The target is the fibronectin type-III domain of the human E3 ubiquitin-protein ligase TRIM9.

Target sequence: VPATPILQLEECCTHNNSATLSWKQPPLSTVPADGYILELDDGNGGQFREVYVGKETMCTVDGLHFNSTYNARVKAFNKTGVSPYSKTLVLQTSEV

Starting nanobody, numbered sequentially along the chain: QVQLQESGGGLVQPGGSLRLSCAASGFSFDYDWMYWVRQAPEKGLEWVSTINDDGNLMYYKDSVKGRFTVSRDNAKNTLYLQMNSLKPEDAAQYYCAKDSGNKVSFGGEYPSRGQGTQVTVSS

Predicted complex (target, then binder):
């Protein structure tokens, strides 16, 4: 089972309708991940949904509402299982 | 010019089985991760399953795990979804999709997907 990845927001690349998130395995992790699952919700008590499933470690999510709060979390997987979710990251889109 | 054509949908009773196929062309199918997604009426697209380029890593949404099996035949550029023990909640339009890189939409849009095939589960 891979280690829980560390989720970060790329603020330079986050706009009024999009956000760029990146993640990495912790330093000294010995169990490789084959892929990652990124989830977002709308920050209003809605459910998280899978917005990215794949091998990349960075993702730009568009289709967001401006001036809105979103929660993000990520987990890693390989053939042996799935990691716990990362710490939830709160992001805010800008106004128009 | 990416082309994806789903087939194999239909009407089945609860507990029944269907096998979906997706014929791919216009890209290097054997170098891309492939996806099955579905859309029920008045809902957004829901991710169902993912398979890597070699076909040896498969991941499933929890609600279908153990019932659905994704596979691929890279020599035939074809993606498959074997659906067993179908439930009424599995009824949806099913689409195959190719990897769009690291840009996605929160609304669940998969721009490189086919027209879809309808799966209906009713007695």
């Amino acid at each position: 089972v891979p280690a829980t990845p560390i989720l970060q927001l790329e603020e330079c690349c986050t706009h009024n309708n999009s956000a760029t998130l990146s993640w990495k395995q912790p330093p000294l992790s010995t169990v490789p991940a084959d892929g990652y699952i990124l989830e977002l919700d709308d920050g209003n008590g809605g459910q998280f949904r899978e917005v990215y499933v794949g091998k990349e470690t960075m993702c730009t999510v568009d289709g967001l509402h401006f001036n809105s709060t979103y929660n993000a979390r990520v987990k890693a997987f390989n053939k042996t299982g799935v990691s716990p979710y990362s710490k939830t990251l709160v992001l805010q889109t800008s106004e128009v | 010019q990416v082309q994806l054509q789903e087939s194999g949908g239909g009407l089945v009773q609860p507990g029944g089985s269907l096998r979906l196929s997706c014929a791919a062309s216009g890209f290097s199918f054997d170098y891309d991760w492939m996806y099955w997604v579905r859309q029920a009426p008045e809902k957004g697209l829901e991710w169902v399953s993912t398979i890597n380029d070699d076909g040896n890593l498969m991941y499933y949404k929890d609600s279908v795990k153990g019932r659905f099996t994704v596979s691929r035949d890279n020599a035939k550029n074809t993606l498959y979804l074997q659906m067993n023990s179908l439930k009424p909640e599995d009824a949806a339009q099913y689409y195959c999709a190719k990897d769009s890189g690291n840009k996605v939409s929160f609304g669940g849009e998969y721009p490189s997907r086919g027209q879809g095939t309808q799966v209906t589960v009713s007695s």

All structures and outcomes described here come from computational prediction, and none reflects a measurement of binding.

## Trial 1: positions 35 and 101

The starting design, which serves as the current lead, receives Y35→E in CDR1 and G101→I in CDR3. The variant is expected to be a much weaker binder. Y35 rests against target V53 and hydrogen-bonds to its backbone, while G101 only grazes target Y52. The variant cannot be placed reliably on the target. Glutamate may be a poor substitute for the tyrosine, or isoleucine may restrict CDR3, but these effects are not separated.

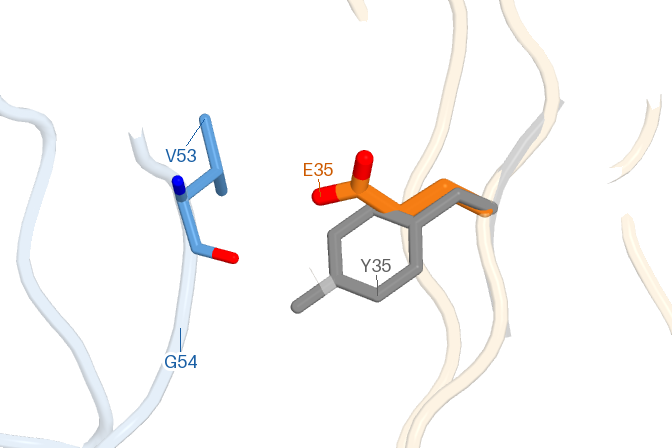
Y35→E beside target V53 and G54, with the old side chain in gray, the new one in orange and target residues in blue. Each close-up shows one of several predicted models, with close polar atoms joined by dashes; the discussion ignores those that don't recur across predictions.

## Trial 2: positions 33 and 103

Combining W33→Y in CDR1 with K103→Y in CDR3 is expected to give a weaker binder. W33 lies against target G54, K55 and F77, whereas K103 hardly reaches target T60. No dependable pose emerges for the variant. Loss of the broad indole surface is a plausible cause, although the mutation at 103 may contribute.

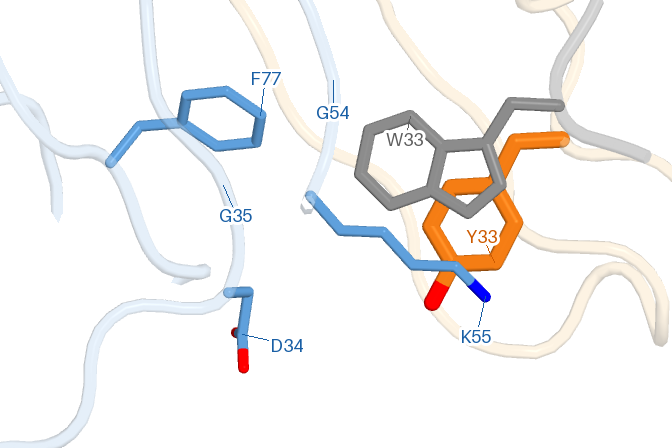
W33→Y near target G54, K55 and F77.

## Trial 3: position 57

With L57→Y alone in CDR2, the nanobody is expected to be a weaker binder. Leucine packs against target D34 and F77. Tyrosine hydrogen-bonds to D34 and reaches target N78 and K79, but leaves F77. The new polar contacts apparently fail to compensate for a hydrophobic contact with that ring, and leucine stays.

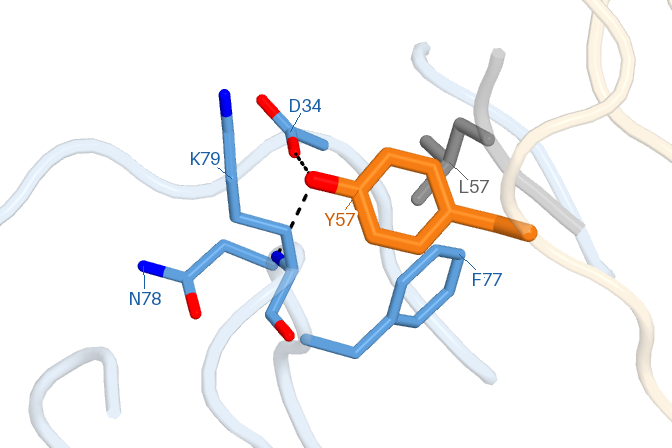
L57→Y among target D34, F77, N78 and K79.

## Trial 4: positions 57 and 105

L57→T in CDR2 and S105→N in CDR3 leave predicted binding about the same. Threonine gives up target D34 but still touches F77, and asparagine preserves the serine's hydrogen bond to target D62. Read alongside trial 3, this suggests that F77 is the more valuable partner for binder position 57. Neither mutation is kept.

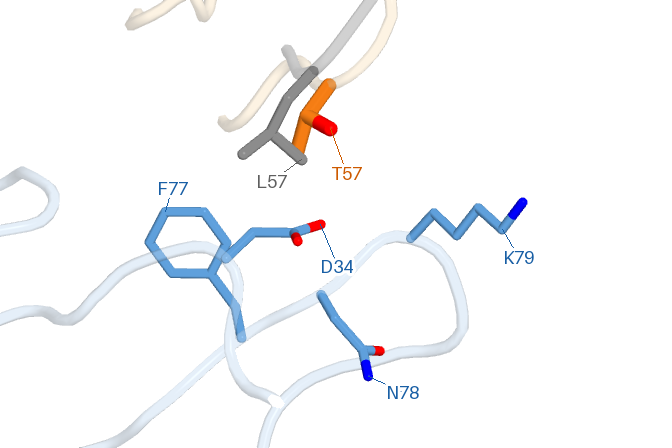
L57→T with target D34, F77, N78 and K79.

## Trial 5: position 99

The CDR3 mutation D99→E is expected to yield a binder of similar strength. D99 has no persistent contact with the target. The longer glutamate brings its negative charge near target E56, while binder N102 gains contact with target M58. The repulsion and the added packing may offset each other, or both may be minor. The current lead is unchanged.

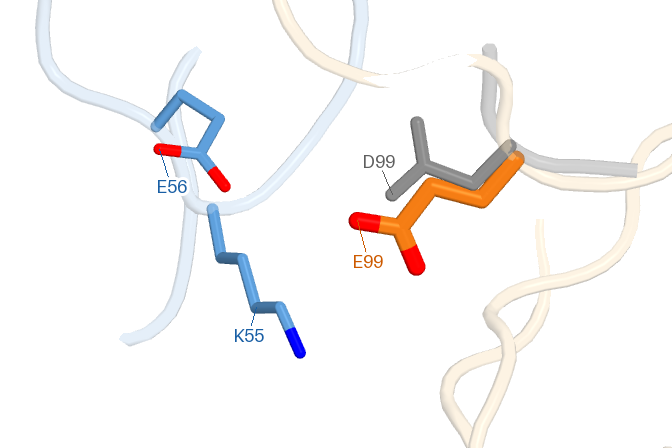
D99→E near target K55 and E56.

## Trial 6: positions 33 and 102

A variant carrying W33→Q in CDR1 and N102→Y in CDR3 is expected to be a much weaker binder. In the current lead, N102 touches target E56 and forms a backbone hydrogen bond with T60, on a target strand. The variant has no trustworthy pose. Glutamine removes the aromatic surface at 33, and tyrosine could crowd the backbone pairing, so either mutation might be responsible.

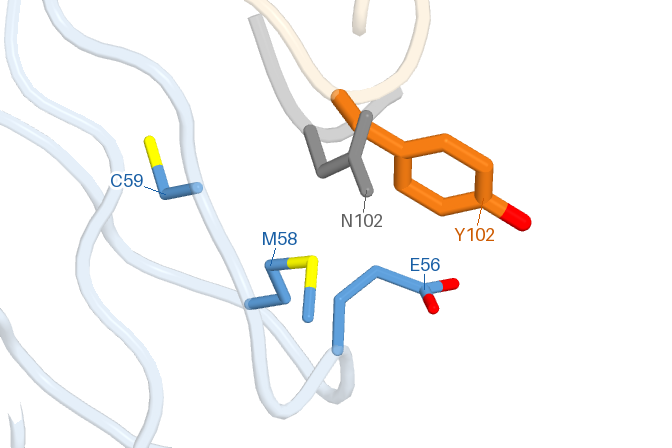
N102→Y beside target E56, M58 and C59.

## Trial 7: positions 56 and 106

Together, N56→D in CDR2 and F106→Y in CDR3 are expected to make a stronger binder. N56 only brushes target K79, whereas aspartate packs against that loop lysine and forms a salt bridge with it. Y106 behaves much like the phenylalanine, keeping contact with target L40, R49, V51, L64 and Y70 and backbone hydrogen bonds to R49 and D62, though it loses D41. The new charge pair is the likelier explanation, but it is not tested alone. Both mutations enter the current lead.

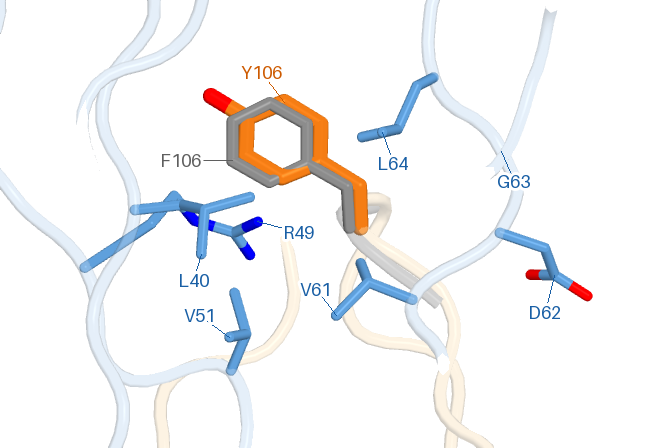
F106→Y among target L40, R49, V51, D62 and L64.

## Trial 8: position 59

The single CDR2 mutation Y59→T is expected to produce a much stronger binder. In the current lead, tyrosine covers target I37, F77 and V82 and hydrogen-bonds to K75. Threonine retains only F77, but the framework gains contacts: binder W47 now meets target I37, and binder D62 forms a salt bridge with target K75. The bulky tyrosine may therefore have kept its neighbours from settling onto these strands. T59 is carried forward.

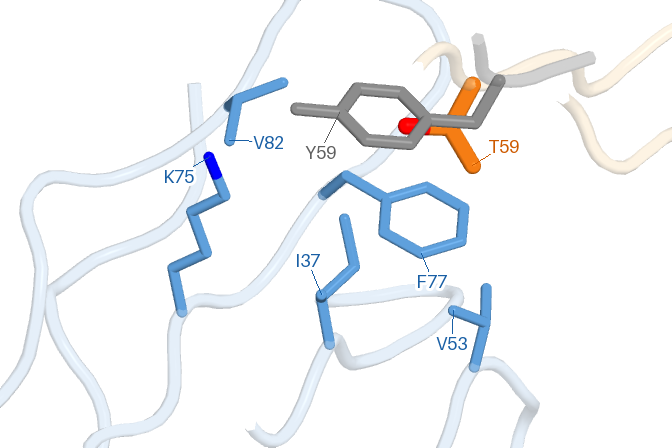
Y59→T with target I37, K75, F77 and V82.

## Trial 9: positions 106 and 108

Introducing Y106→P and G108→S into CDR3 makes little difference to expected binding. Proline touches only target V61, giving up the tyrosine's extensive packing and its hydrogen bonds to target D42, R49 and D62. S108 loses the glycine's faint contact with R49, while binder E109 gains a salt bridge to that arginine. This charge pair may compensate, although the contacts do not fully explain why so large a loss is tolerated. The current lead stands.

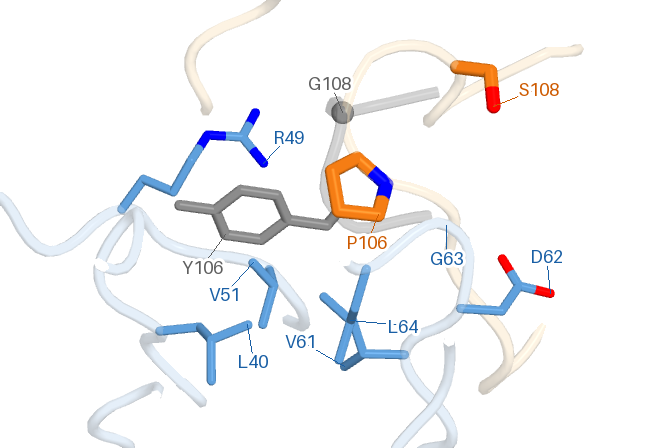
Y106→P and G108→S near target L40, R49, V51, V61 and D62.

## Trial 10: positions 105 and 108

With S105→G and G108→K in CDR3, the nanobody is expected to bind about as well as the current lead. Both positions make only glancing contacts before and after, with the lysine lying near target D62. Binder N102 loses target E56, and binder V104 loses target C59 and its backbone hydrogen bond to T60. Some loosening of CDR3 thus appears tolerable, but the mutations are not adopted.

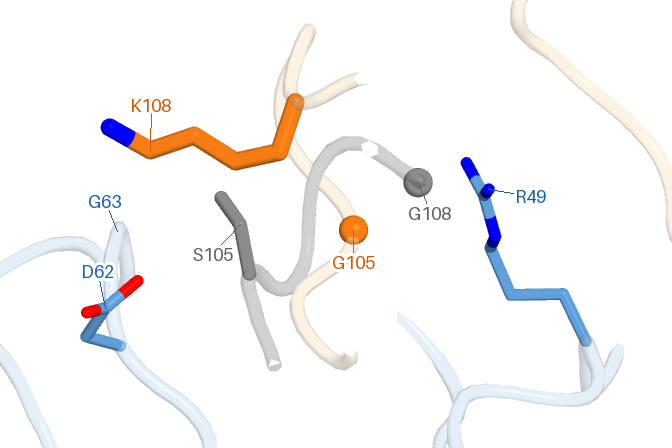
S105→G and G108→K near target R49, D62 and G63, with the old binder laid onto the new pose.

## Trial 11: positions 105 and 107

The CDR3 pair S105→F and G107→Y is expected to give neither a stronger nor a weaker binder. The original residues scarcely engage the target. F105 packs along target V51, Y52 and V53 and pairs with the V51 backbone, while Y107 meets target L40, V51, V61 and L64. Y106 already covers much of this hydrophobic patch in the current lead, which may explain why further rings add little. Neither is retained.

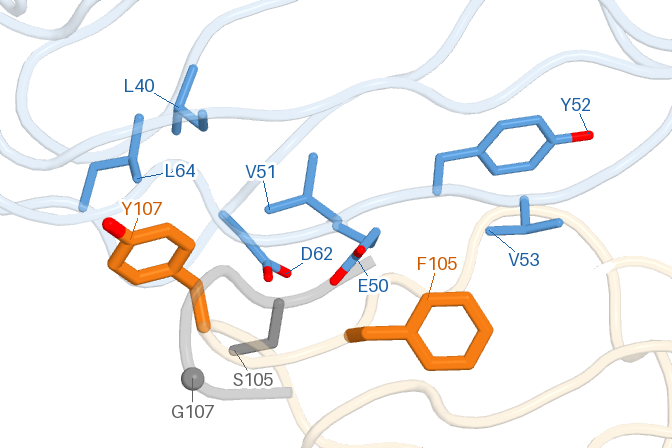
S105→F and G107→Y among target L40, V51, Y52, V53 and L64.

## Trial 12: position 102

N102→T in CDR3 leaves the expected strength of binding essentially unchanged. Threonine keeps the contact with target E56 and the backbone pairing with T60, but lacks the asparagine's hydrogen bond to the M58 backbone. Elsewhere, binder Y106 gains a hydrogen bond to the backbone of target D41. A small polar residue that preserves the main-chain pairing seems sufficient, and the current lead keeps N102.

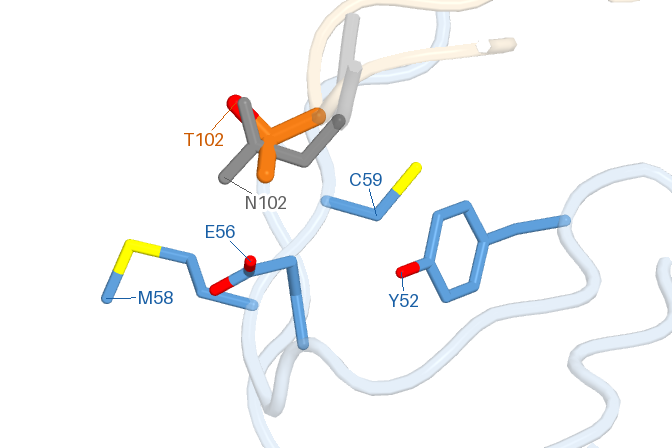
N102→T beside target Y52, E56, M58 and C59.

## Trial 13: positions 33 and 104

When W33→Y in CDR1 accompanies V104→M in CDR3, a much weaker binder is expected. V104 sits against target C59 and V61 while its backbone pairs with T60 and D62, a role suited to a β-branched residue that favors extended conformations. The variant cannot be positioned with confidence. Methionine may disturb this pairing, but the replacement of W33, shared with trials 2 and 6, is also suspect.

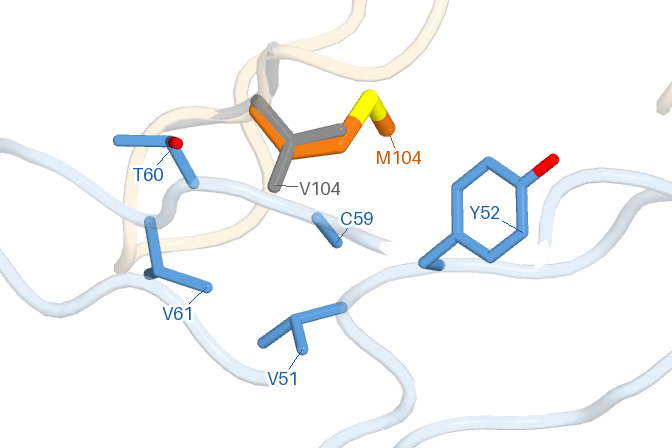
V104→M near target V51, C59, T60 and V61.

## Trial 14: positions 35 and 108

The variant with Y35→R in CDR1 and G108→L in CDR3 is expected to be a stronger binder. Arginine keeps the hydrogen bond to the target V53 backbone without the tyrosine's packing, and L108 makes no lasting contact. Other contacts shift: binder K103 meets target T60, S105 hydrogen-bonds to target D62, and Y106 trades target R49 for V61, while W33 loses target F77. Closer seating of CDR3 along the target's T60–D62 segment could explain the gain, although neither mutation can be credited alone. Both pass into the current lead.

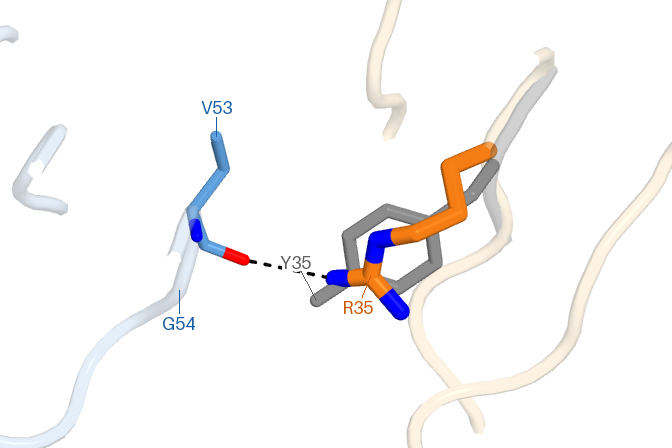
Y35→R beside target V53 and G54.

## Trial 15: positions 33 and 105

Pairing W33→Y in CDR1 with S105→A in CDR3 is expected to make a much weaker binder. In the current lead, W33 contacts target G54 and K55, and S105 hydrogen-bonds to target D62. No reliable pose is found for the variant. Alanine lacks the serine hydroxyl, but earlier leads tolerate several residues at 105, so the tryptophan replacement is the more probable cause.

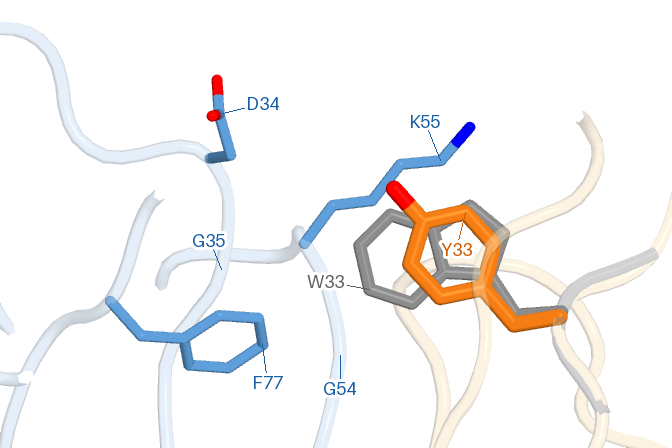
W33→Y near target G54, K55 and F77, with the variant laid onto the earlier design's pose.

## Trial 16: positions 57 and 107

After L57→D in CDR2 and G107→R in CDR3, the nanobody is expected to be a much weaker binder. L57 lies against target D34, F77, N78 and K79, and G107 skims target R49. The variant's placement is uncertain, but each mutation could bring like charges together, aspartate near D34 and arginine near R49. Aspartate also removes a hydrophobic partner for F77.

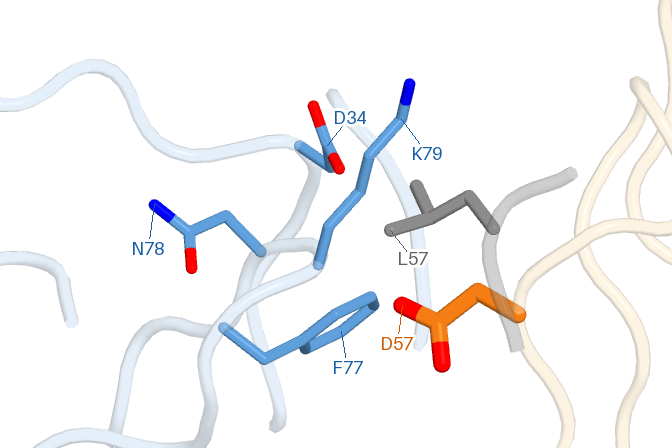
L57→D among target D34, F77, N78 and K79.

## Trial 17: positions 35 and 102

R35→E in CDR1 with N102→S in CDR3 is expected to give a much weaker binder. Glutamate loses the hydrogen bond to the target V53 backbone, plausibly because it cannot donate one as tyrosine and arginine can. Serine keeps the backbone pairing with target T60 but loses E56 and M58. Binder Y106 also leaves target V61, and E109 leaves target R49 and V51. A new salt bridge from K103 to target D62 and packing of V104 on target V51 apparently do not compensate. The parallel with trial 1 points to E35, without isolating it.

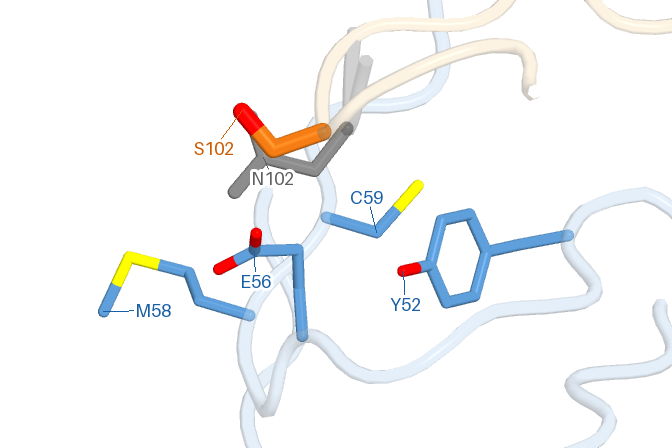
N102→S beside target Y52, E56, M58 and C59.

## The resulting design and the target's preferences

The best design overall is that of trial 14, which carries Y35→R, N56→D, Y59→T, F106→Y and G108→L. It is expected to be a much stronger binder than the starting nanobody.

Final sequence: QVQLQESGGGLVQPGGSLRLSCAASGFSFDYDWMRWVRQAPEKGLEWVSTINDDGDLMTYKDSVKGRFTVSRDNAKNTLYLQMNSLKPEDAAQYYCAKDSGNKVSYGLEYPSRGQGTQVTVSS

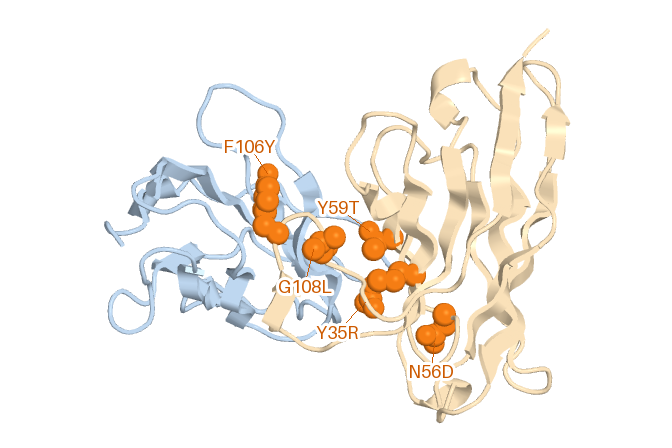
The whole final complex, with the target in pale blue, the binder in pale orange and side chains that differ from the start as orange spheres.

In CDR1, the predictions favor tryptophan at 33, against target G54 and K55, and a hydrogen-bond donor at 35 for the V53 backbone. In CDR2, they favor an acidic residue at 56 facing target K79, and leucine or threonine at 57 touching F77. These preferences rest largely on paired mutations. The clearest single gain comes from a compact threonine at 59, which appears to let framework W47 reach target I37 and framework D62 reach target K75. The framework also holds target R49 through the L45 backbone and target E50 through a salt bridge from K61.

In CDR3, the favored design pairs the backbone of residues 102, 104 and 106 with target T60 and D62, using a small polar residue at 102 and valine at 104. Y106 covers the hydrophobic patch around target L40, V51 and L64, and E109 pairs with target R49. Positions 105 to 108 nevertheless accept considerable variation, and added aromatic bulk brings no evident benefit. The predictions disfavor tyrosine at 57 or 59, as well as variants that replace W33, place glutamate at 35, or introduce like charges beside target D34 and R49.